How do you grip a largely helical surface where greasy, flexible methionines lie among charged side chains? A binder has to cover the first kind without stranding the second away from water. That is the problem posed by our target, a DUF1428 domain-containing protein from Pseudorhodobacter.

Here is the target: MTYIDAFVAPVPKSKLDEYFVIAAKMAPMWKAHGVLSVVETRPDDVPMGKVTSFPRAVQCGPGEVPVFGYMTYRDRAHRDAVMEAAMADPEIGKLMMEAPMDGKRMIFGGFTIETDA

And here is our starting nanobody: EVQLVESGGGVVQPGGSLRLSCAASGFAVSKSYLYWYRQAAGIERELIARIYKDGTTDYVDSVKGRFTISRDNSENTMYLQMNSLRAEDTGLYYCAALVKGEGHGIWLSLWGQGTLVTVSS

A model of the two together, with the target as the first chain:
């Protein structure tokens, strides 16, 4: 059964390319620690909504857009072990701190796949 | 709500010493990955020191042997002791943290406002 960590973060539009350069550097590092899939996406059709939305969930300001990504694992135990090791990796820590996104507004959570068609 | 605040910067002569403090609120330094960065004018921020959850430390070569990172869990504060300061150590010094939210896998990258260190003869 597959387990997912998903996240959304606000990124300045002017720094989107820089964000994805860093994400591309991090992806093989996540996989080396045992993450099964690493997906980072560029926003394309992400409405503002009236009550809530991806931009509102992370409090995007003027000139910011939400980026969405996820990582997959075999199960919760695998995810916990991989993430503990990855957070101790000095290079991952450095890139996480240098990514042009506001960590205070980032949302992140773990999900169990119930349907996989 | 979560916050890092640096203090202790100032003007010092080459060979002098300063101790920077980084007070944390809204999370425990004992459960976090903690860092010091510095930024010279016109240059990107560079990592100079880190302290892991288990208390082990790591430094870039240019400060190794001169700078010491430490933390005081009871005061919820991180420190950088800077000795044998050189002109090239001049810059804005930031404390930073990666904080994992309680039980939810939330990662939070936090930055302080920076404290200026000027080393001039």
């Amino acid at each position: 059964m597959t387990y997912i960590d998903a996240f959304v973060a606000p990124v300045p539009k002017s720094k989107l390319d820089e964000y994805f350069v860093i994400a591309a550097k991090m992806a093989p590092m996540w996989k080396a620690h045992g993450v099964l899939s690493v997906v980072e996406t560029r926003p394309d059709d992400v409405p503002m909504g009236k009550v809530t939305s991806f931009p509102r969930a992370v409090q995007c300001g003027p000139g910011e857009v939400p980026v969405f990504g996820y990582m997959t694992y075999r199960d919760r135990a695998h995810r916990d072990a991989v993430m503990e090791a990855a957070m101790a990796d000095p290079e991952i820590g450095k890139l996480m701190m240098e990514a042009p996104m506001d960590g205070k507004r980032m949302i992140f959570g773990g999900f169990t796949i119930e349907t996989d068609a | 709500e979560v916050q890092l605040v640096e203090s202790g910067g100032g003007v010092v002569q080459p060979g002098g010493s300063l101790r920077l403090s980084c007070a944390a609120s809204g999370f425990a330094v004992s459960k976090s990955y903690l860092y010091w960065y510095r930024q010279a004018a016109g240059i990107e921020r560079e990592l100079i020191a880190r302290i892991y959850k288990d208390g082990t430390t790591d430094y870039v070569d240019s400060v190794k042997g001169r700078f010491t990172i430490s933390r005081d869990n009871s005061e919820n504060t991180m420190y950088l002791q800077m000795n044998s300061l050189r002109a090239e150590d001049t810059g804005l010094y930031y404390c930073a943290a990666l904080v994992k939210g309680e039980g939810h896998g939330i990662w939070l990258s936090l930055w302080g406002q920076g404290t200026l260190v000027t080393v001039s003869s």

All structures here are generated by a model, and all binding effects are predicted from those interfaces, not measured. Numbering runs sequentially along each chain, without an antibody scheme.

At the outset, the binder's Y35, Y37, L98, S109 and W111 gather around target M97, while its Y33, L98 and W107 meet target M87. Each mutant is built on, and compared with, the best design so far, which we call the template. Only an improvement is carried forward.

## Mutant 1: positions 108 and 109

L108→F with S109→I, both in CDR3, renders the binder far less potent in the prediction. In the template, L108 rests against target G103 and K104, and S109 against target M97. The mutant cannot be placed reliably, so we have no new contacts to read. Perhaps two larger neighbors crowd this spot.

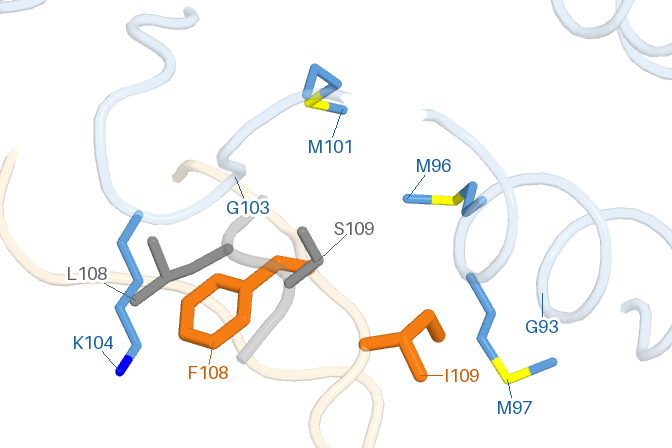
Binder L108→F and S109→I near target M97, G103 and K104, with old side chains gray, new ones orange and target residues blue. The close-ups each come from a single predicted structure, whose polar contacts are dashed; a bond that most other predictions lack is treated as absent in the text.

## Mutant 2: positions 33 and 107

The mutant with Y33→I in CDR1 and W107→V in CDR3 is predicted to bind about as tightly as the template. Y33 covers target M87 and A88, whereas isoleucine only grazes M87. Valine keeps the tryptophan's contact with target M87 and trades M83 for M96. A new salt bridge from binder K100 to target E84 may offset the lost aromatic surface.

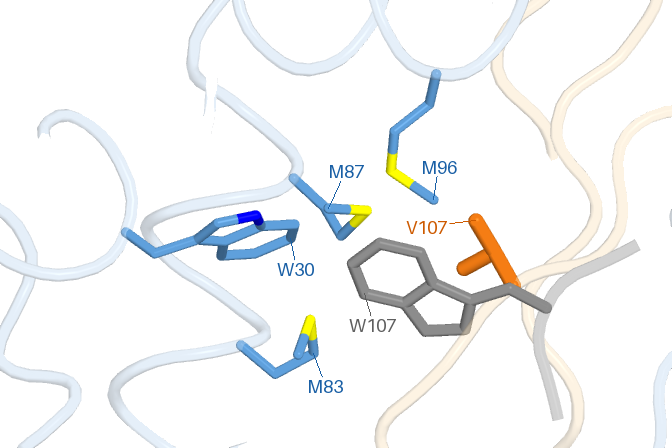
Binder W107→V beside target M83, M87 and M96.

## Mutant 3: positions 108 and 109

As for L108→I with S109→P, the modelled binder ends up binding better. Isoleucine stays on target G103 and exchanges K104 for F108. Proline keeps the serine's contact with target M97 and adds M101 and G103. Elsewhere, binder Y52 meets target P90 and binder K100 pairs with target E84, while binder V2 leaves target K104.

Set beside mutant 1, this suggests that shape matters more than greasiness alone, and proline may also stiffen the loop. We cannot divide the credit, and both replacements enter the template.

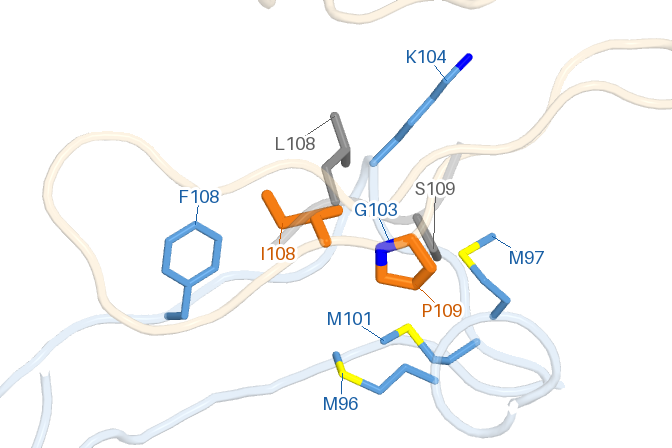
Binder L108→I and S109→P among target M97, M101, G103 and F108.

## Mutant 4: positions 35 and 106

Should the binder carry Y35→Q in CDR1 and I106→V in CDR3, its predicted affinity falls sharply. Y35 lies against target M97, and I106 against target D5, F7 and F108. No trustworthy arrangement emerges for the mutant. Both replacements remove nonpolar surface, so either could be responsible.

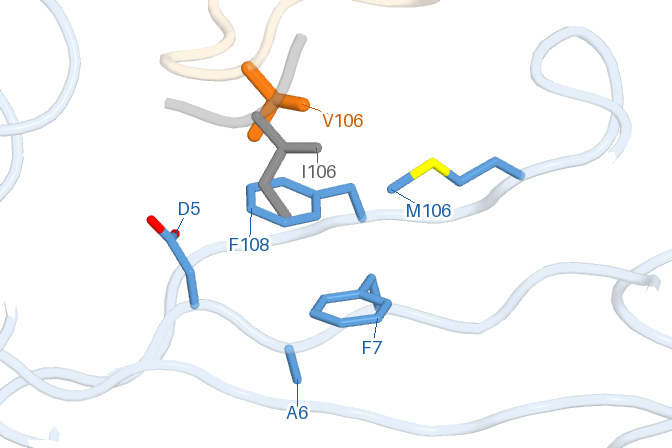
Binder I106→V near target D5, F7 and F108.

## Mutant 5: position 52

Y52→S, in CDR2, is computed to make the binder more potent. The tyrosine leans on target P90, while serine finds no lasting partner, and binder R50 loses its hydrogen bond to the P90 backbone. These contacts do not explain the gain. S52 joins the template.

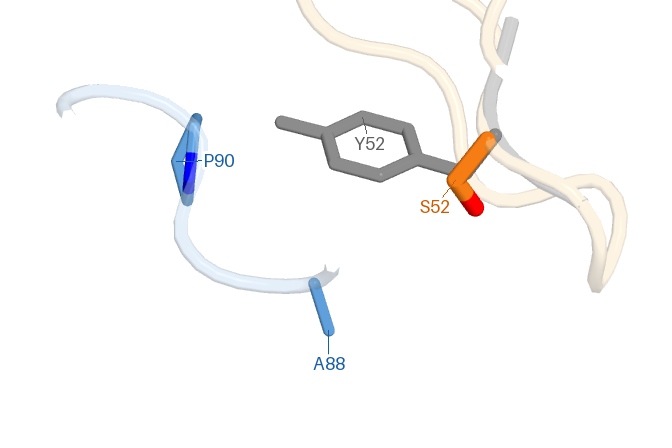
Binder Y52→S beside target A88 and P90.

## Mutant 6: positions 33 and 105

The mutant with Y33→G and, in CDR3, G105→I is expected to bind much less tightly than the template. Position 33 lets go of target M87 and A88. G105 only skims target R79 and M83, whereas isoleucine presses on R79, F108 and G109. The binder shifts, breaking its Y37 hydrogen bond to target E98 and its K53 salt bridge to target E84. New local packing can apparently cost more than it earns.

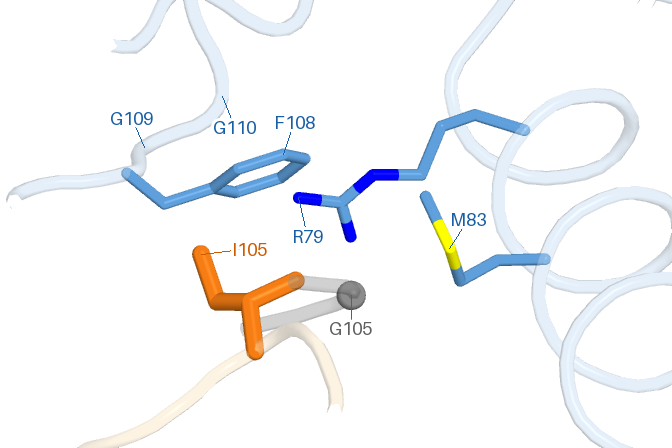
Binder G105→I near target R79, F108 and G109.

## Mutant 7: positions 104 and 107

As for H104→M with W107→I, both in CDR3, predicted binding ends up far worse. Methionine touches target F108 as the histidine does, while isoleucine keeps target M87 but loses M83. In the framework, binder Y37 and L47 part from target E98 and K94, respectively. Since valine at 107 is tolerated in mutant 2, we should not simply blame the missing tryptophan.

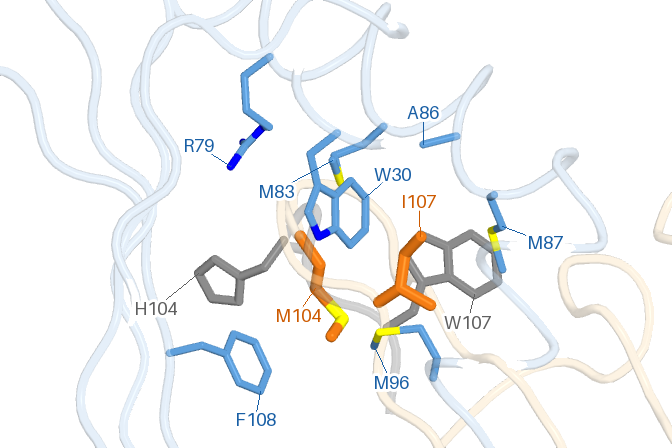
Binder H104→M and W107→I with target M83, M87 and F108.

## Mutant 8: positions 33 and 105

Should the binder carry Y33→V and G105→L, its computed affinity falls. Valine gives up target A88 and just brushes M87, while leucine reaches target F108 and G109. Again the binder shifts, its K53 losing target E84 and its I108 losing target F108. The resemblance to mutant 6 suggests that bulk at 105 displaces the binder, although position 33 changes both times.

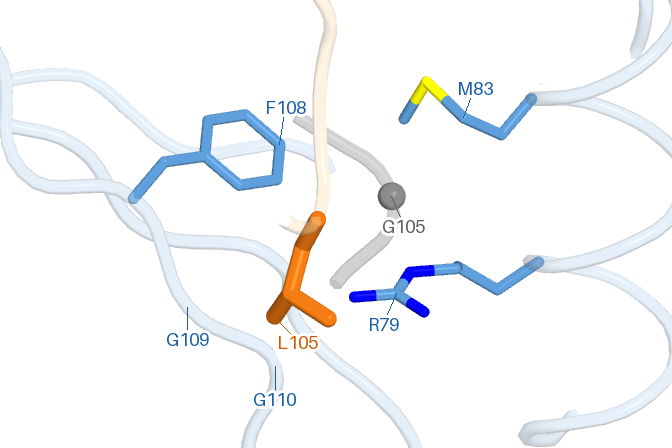
Binder G105→L near target R79, F108 and G109.

## Mutant 9: position 35

Y35→F leaves the binder neither more nor less potent in the prediction. Either ring sits against target M97, so the hydroxyl seems dispensable. That is reasonable chemistry, as aromatic rings pair well with methionine's polarizable sulfur. The template keeps Y35.

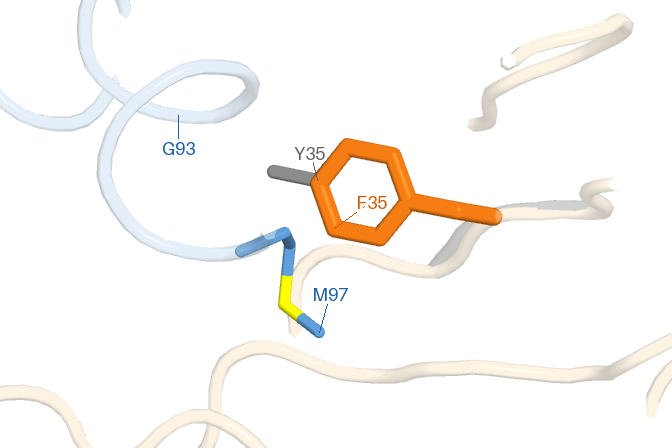
Binder Y35→F beside target G93 and M97.

## Mutant 10: positions 35 and 50

The mutant with Y35→G and, in CDR2, R50→L is predicted to bind far less tightly than the template. Glycine hardly reaches target M97, and position 50 moves from target P90 to K94. The binder settles differently, its Y33 sliding from target M87 and A88 to P90 and G93. Losing the ring plausibly removes an anchor, but either replacement could drive the move.

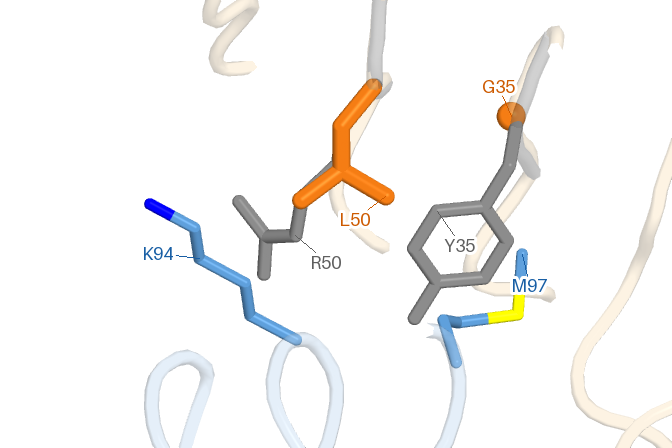
Binder Y35→G and R50→L near target K94 and M97, with the old binder laid onto the new pose.

## Mutant 11: positions 33 and 50

As for Y33→M with R50→M, the modelled binder ends up binding about as well as before. Position 33 retains only a glancing contact with target M87, while methionine at 50 lies against target P90, as arginine does. A long, unbranched chain may be enough there, even without a charge.

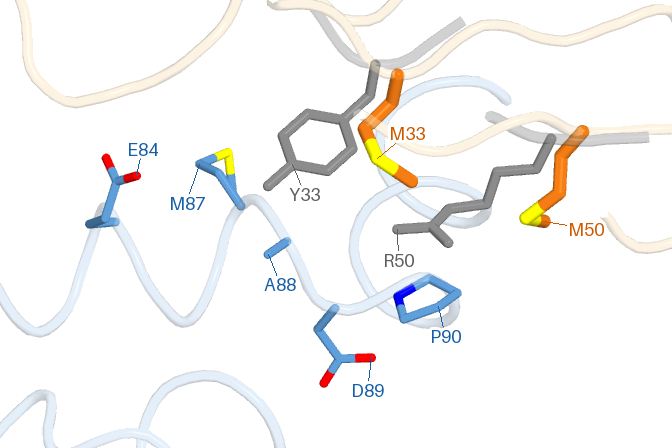
Binder Y33→M and R50→M near target M87, A88 and P90.

## Mutant 12: positions 33 and 35

Should the binder carry Y33→R and Y35→F, its predicted affinity rises. Arginine leaves target M87 but stays against A88 and hydrogen-bonds to its backbone, while phenylalanine holds target M97. Binder R50 regains its bond to the target P90 backbone, and binder H104 and I106 pick up target D80 and W30, respectively, though the salt bridge from binder K53 goes.

Because Y35→F alone is neutral, arginine is the likelier cause, perhaps by satisfying an exposed carbonyl at a helix end. Both replacements enter the template.

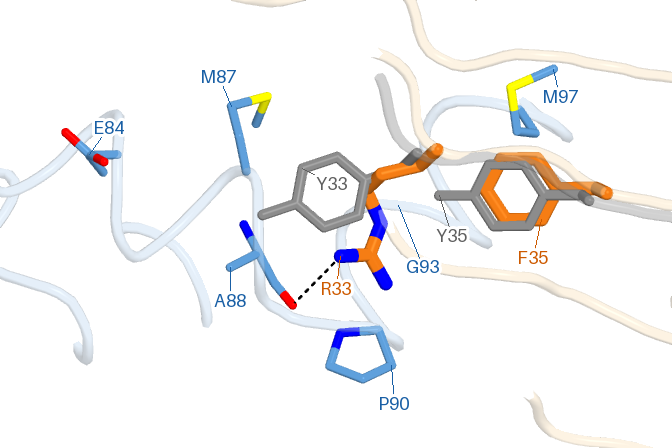
Binder Y33→R and Y35→F with target M87, A88 and M97.

## Mutant 13: position 33

R33→L renders the binder less potent, by prediction. Leucine cannot make the side-chain hydrogen bond to target A88, and only grazes M87 and G93. Binder R50 also loses its bond to target P90. Salt bridges from binder K53 and K100 to target E84 appear, but seemingly do not compensate.

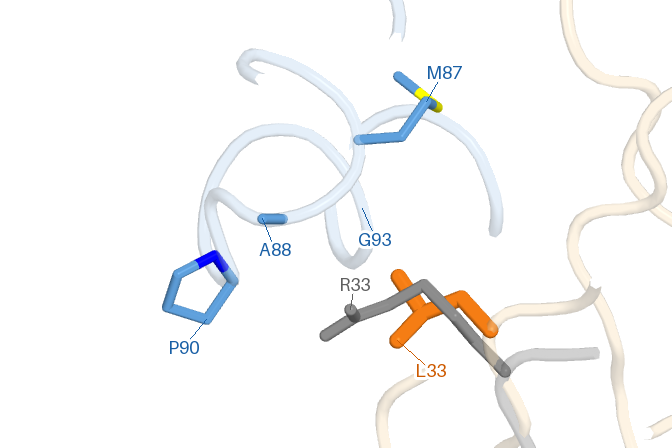
Binder R33→L beside target M87, A88 and G93.

## Mutant 14: position 50

The R50→L mutant is computed to bind much less tightly than the template. Arginine donates a hydrogen bond to the backbone of target P90, which leucine scarcely reaches, and binder Y37 loses its bond to target E98. Given that methionine is tolerated in mutant 11, on an earlier template, reach and shape may matter as much as hydrogen bonding.

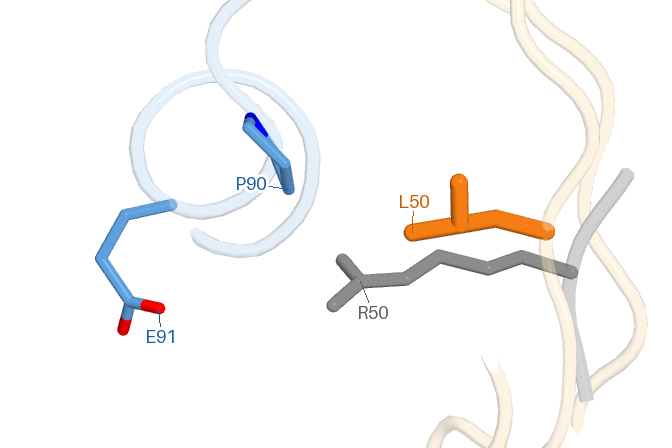
Binder R50→L beside target P90 and E91.

## Mutant 15: positions 97 and 105

As for A97→R with G105→Y, both in CDR3, expected binding ends up far worse. Binder A97 lightly touches target M97, as binder G105 does target R79 and M83. The mutant has no dependable placement, so crowding by either large side chain is only a guess.

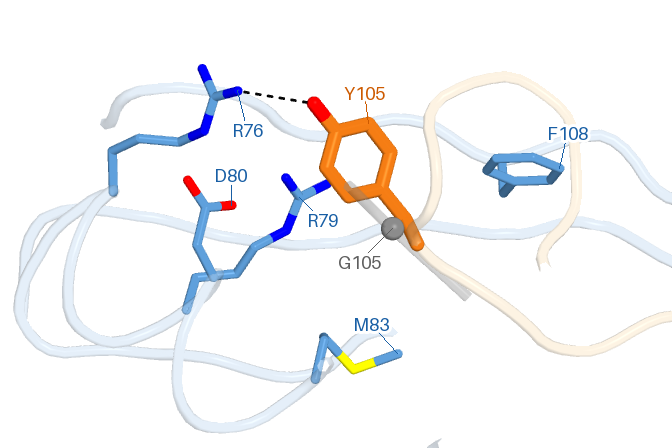
Binder G105→Y near target R79, M83 and F108.

## Mutant 16: positions 105 and 110

Should CDR3 carry G105→S and L110→R, predicted affinity drops steeply. Serine gains a hydrogen bond to target R79. Arginine, like the leucine before it, lies against target K104, but now two positive charges sit together. Binder V2 loses its hold on that lysine, and binder Y37 its bond to target E98. Repulsion is a plausible cause, though the lost glycine may count too.

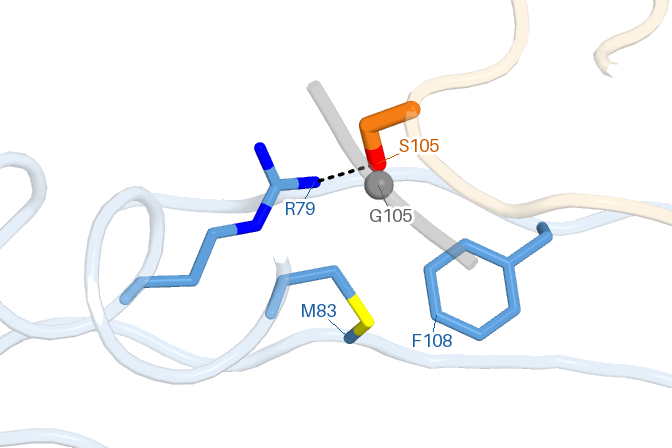
Binder G105→S near target R79, M83 and F108.

## The design and its site

The best design overall is mutant 12, predicted to bind far better than the start, with a confidently modelled interface. It carries Y33→R, Y35→F, Y52→S, L108→I and S109→P.

Here is its sequence: EVQLVESGGGVVQPGGSLRLSCAASGFAVSKSRLFWYRQAAGIERELIARISKDGTTDYVDSVKGRFTISRDNSENTMYLQMNSLRAEDTGLYYCAALVKGEGHGIWIPLWGQGTLVTVSS

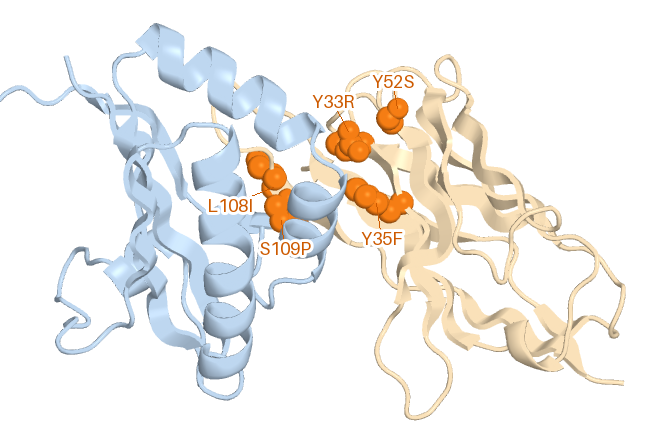
The whole final complex, with the target pale blue, the binder pale orange and side chains that differ from the start as orange spheres.

So what does this target want? The predictions favor a nonpolar core around target M96 and M97, built from an aromatic ring at binder position 35 together with L98, P109 and W111. Beside it, binder I106 and I108 cover target F108. Around that core, they favor hydrogen bonds from binder R33 to the target A88 backbone and from binder Y37 to target E98. Binder position 50 suits a long side chain that reaches target P90, and 52 does better with serine than tyrosine.

They disfavor leucine in place of the binder's arginine at 33 or 50. On the less certain evidence of paired replacements, they also favor keeping glycine at 105, and argue against stripping the ring from 35, enlarging 108 and 109 together, or placing a positive charge at 110 beside target K104.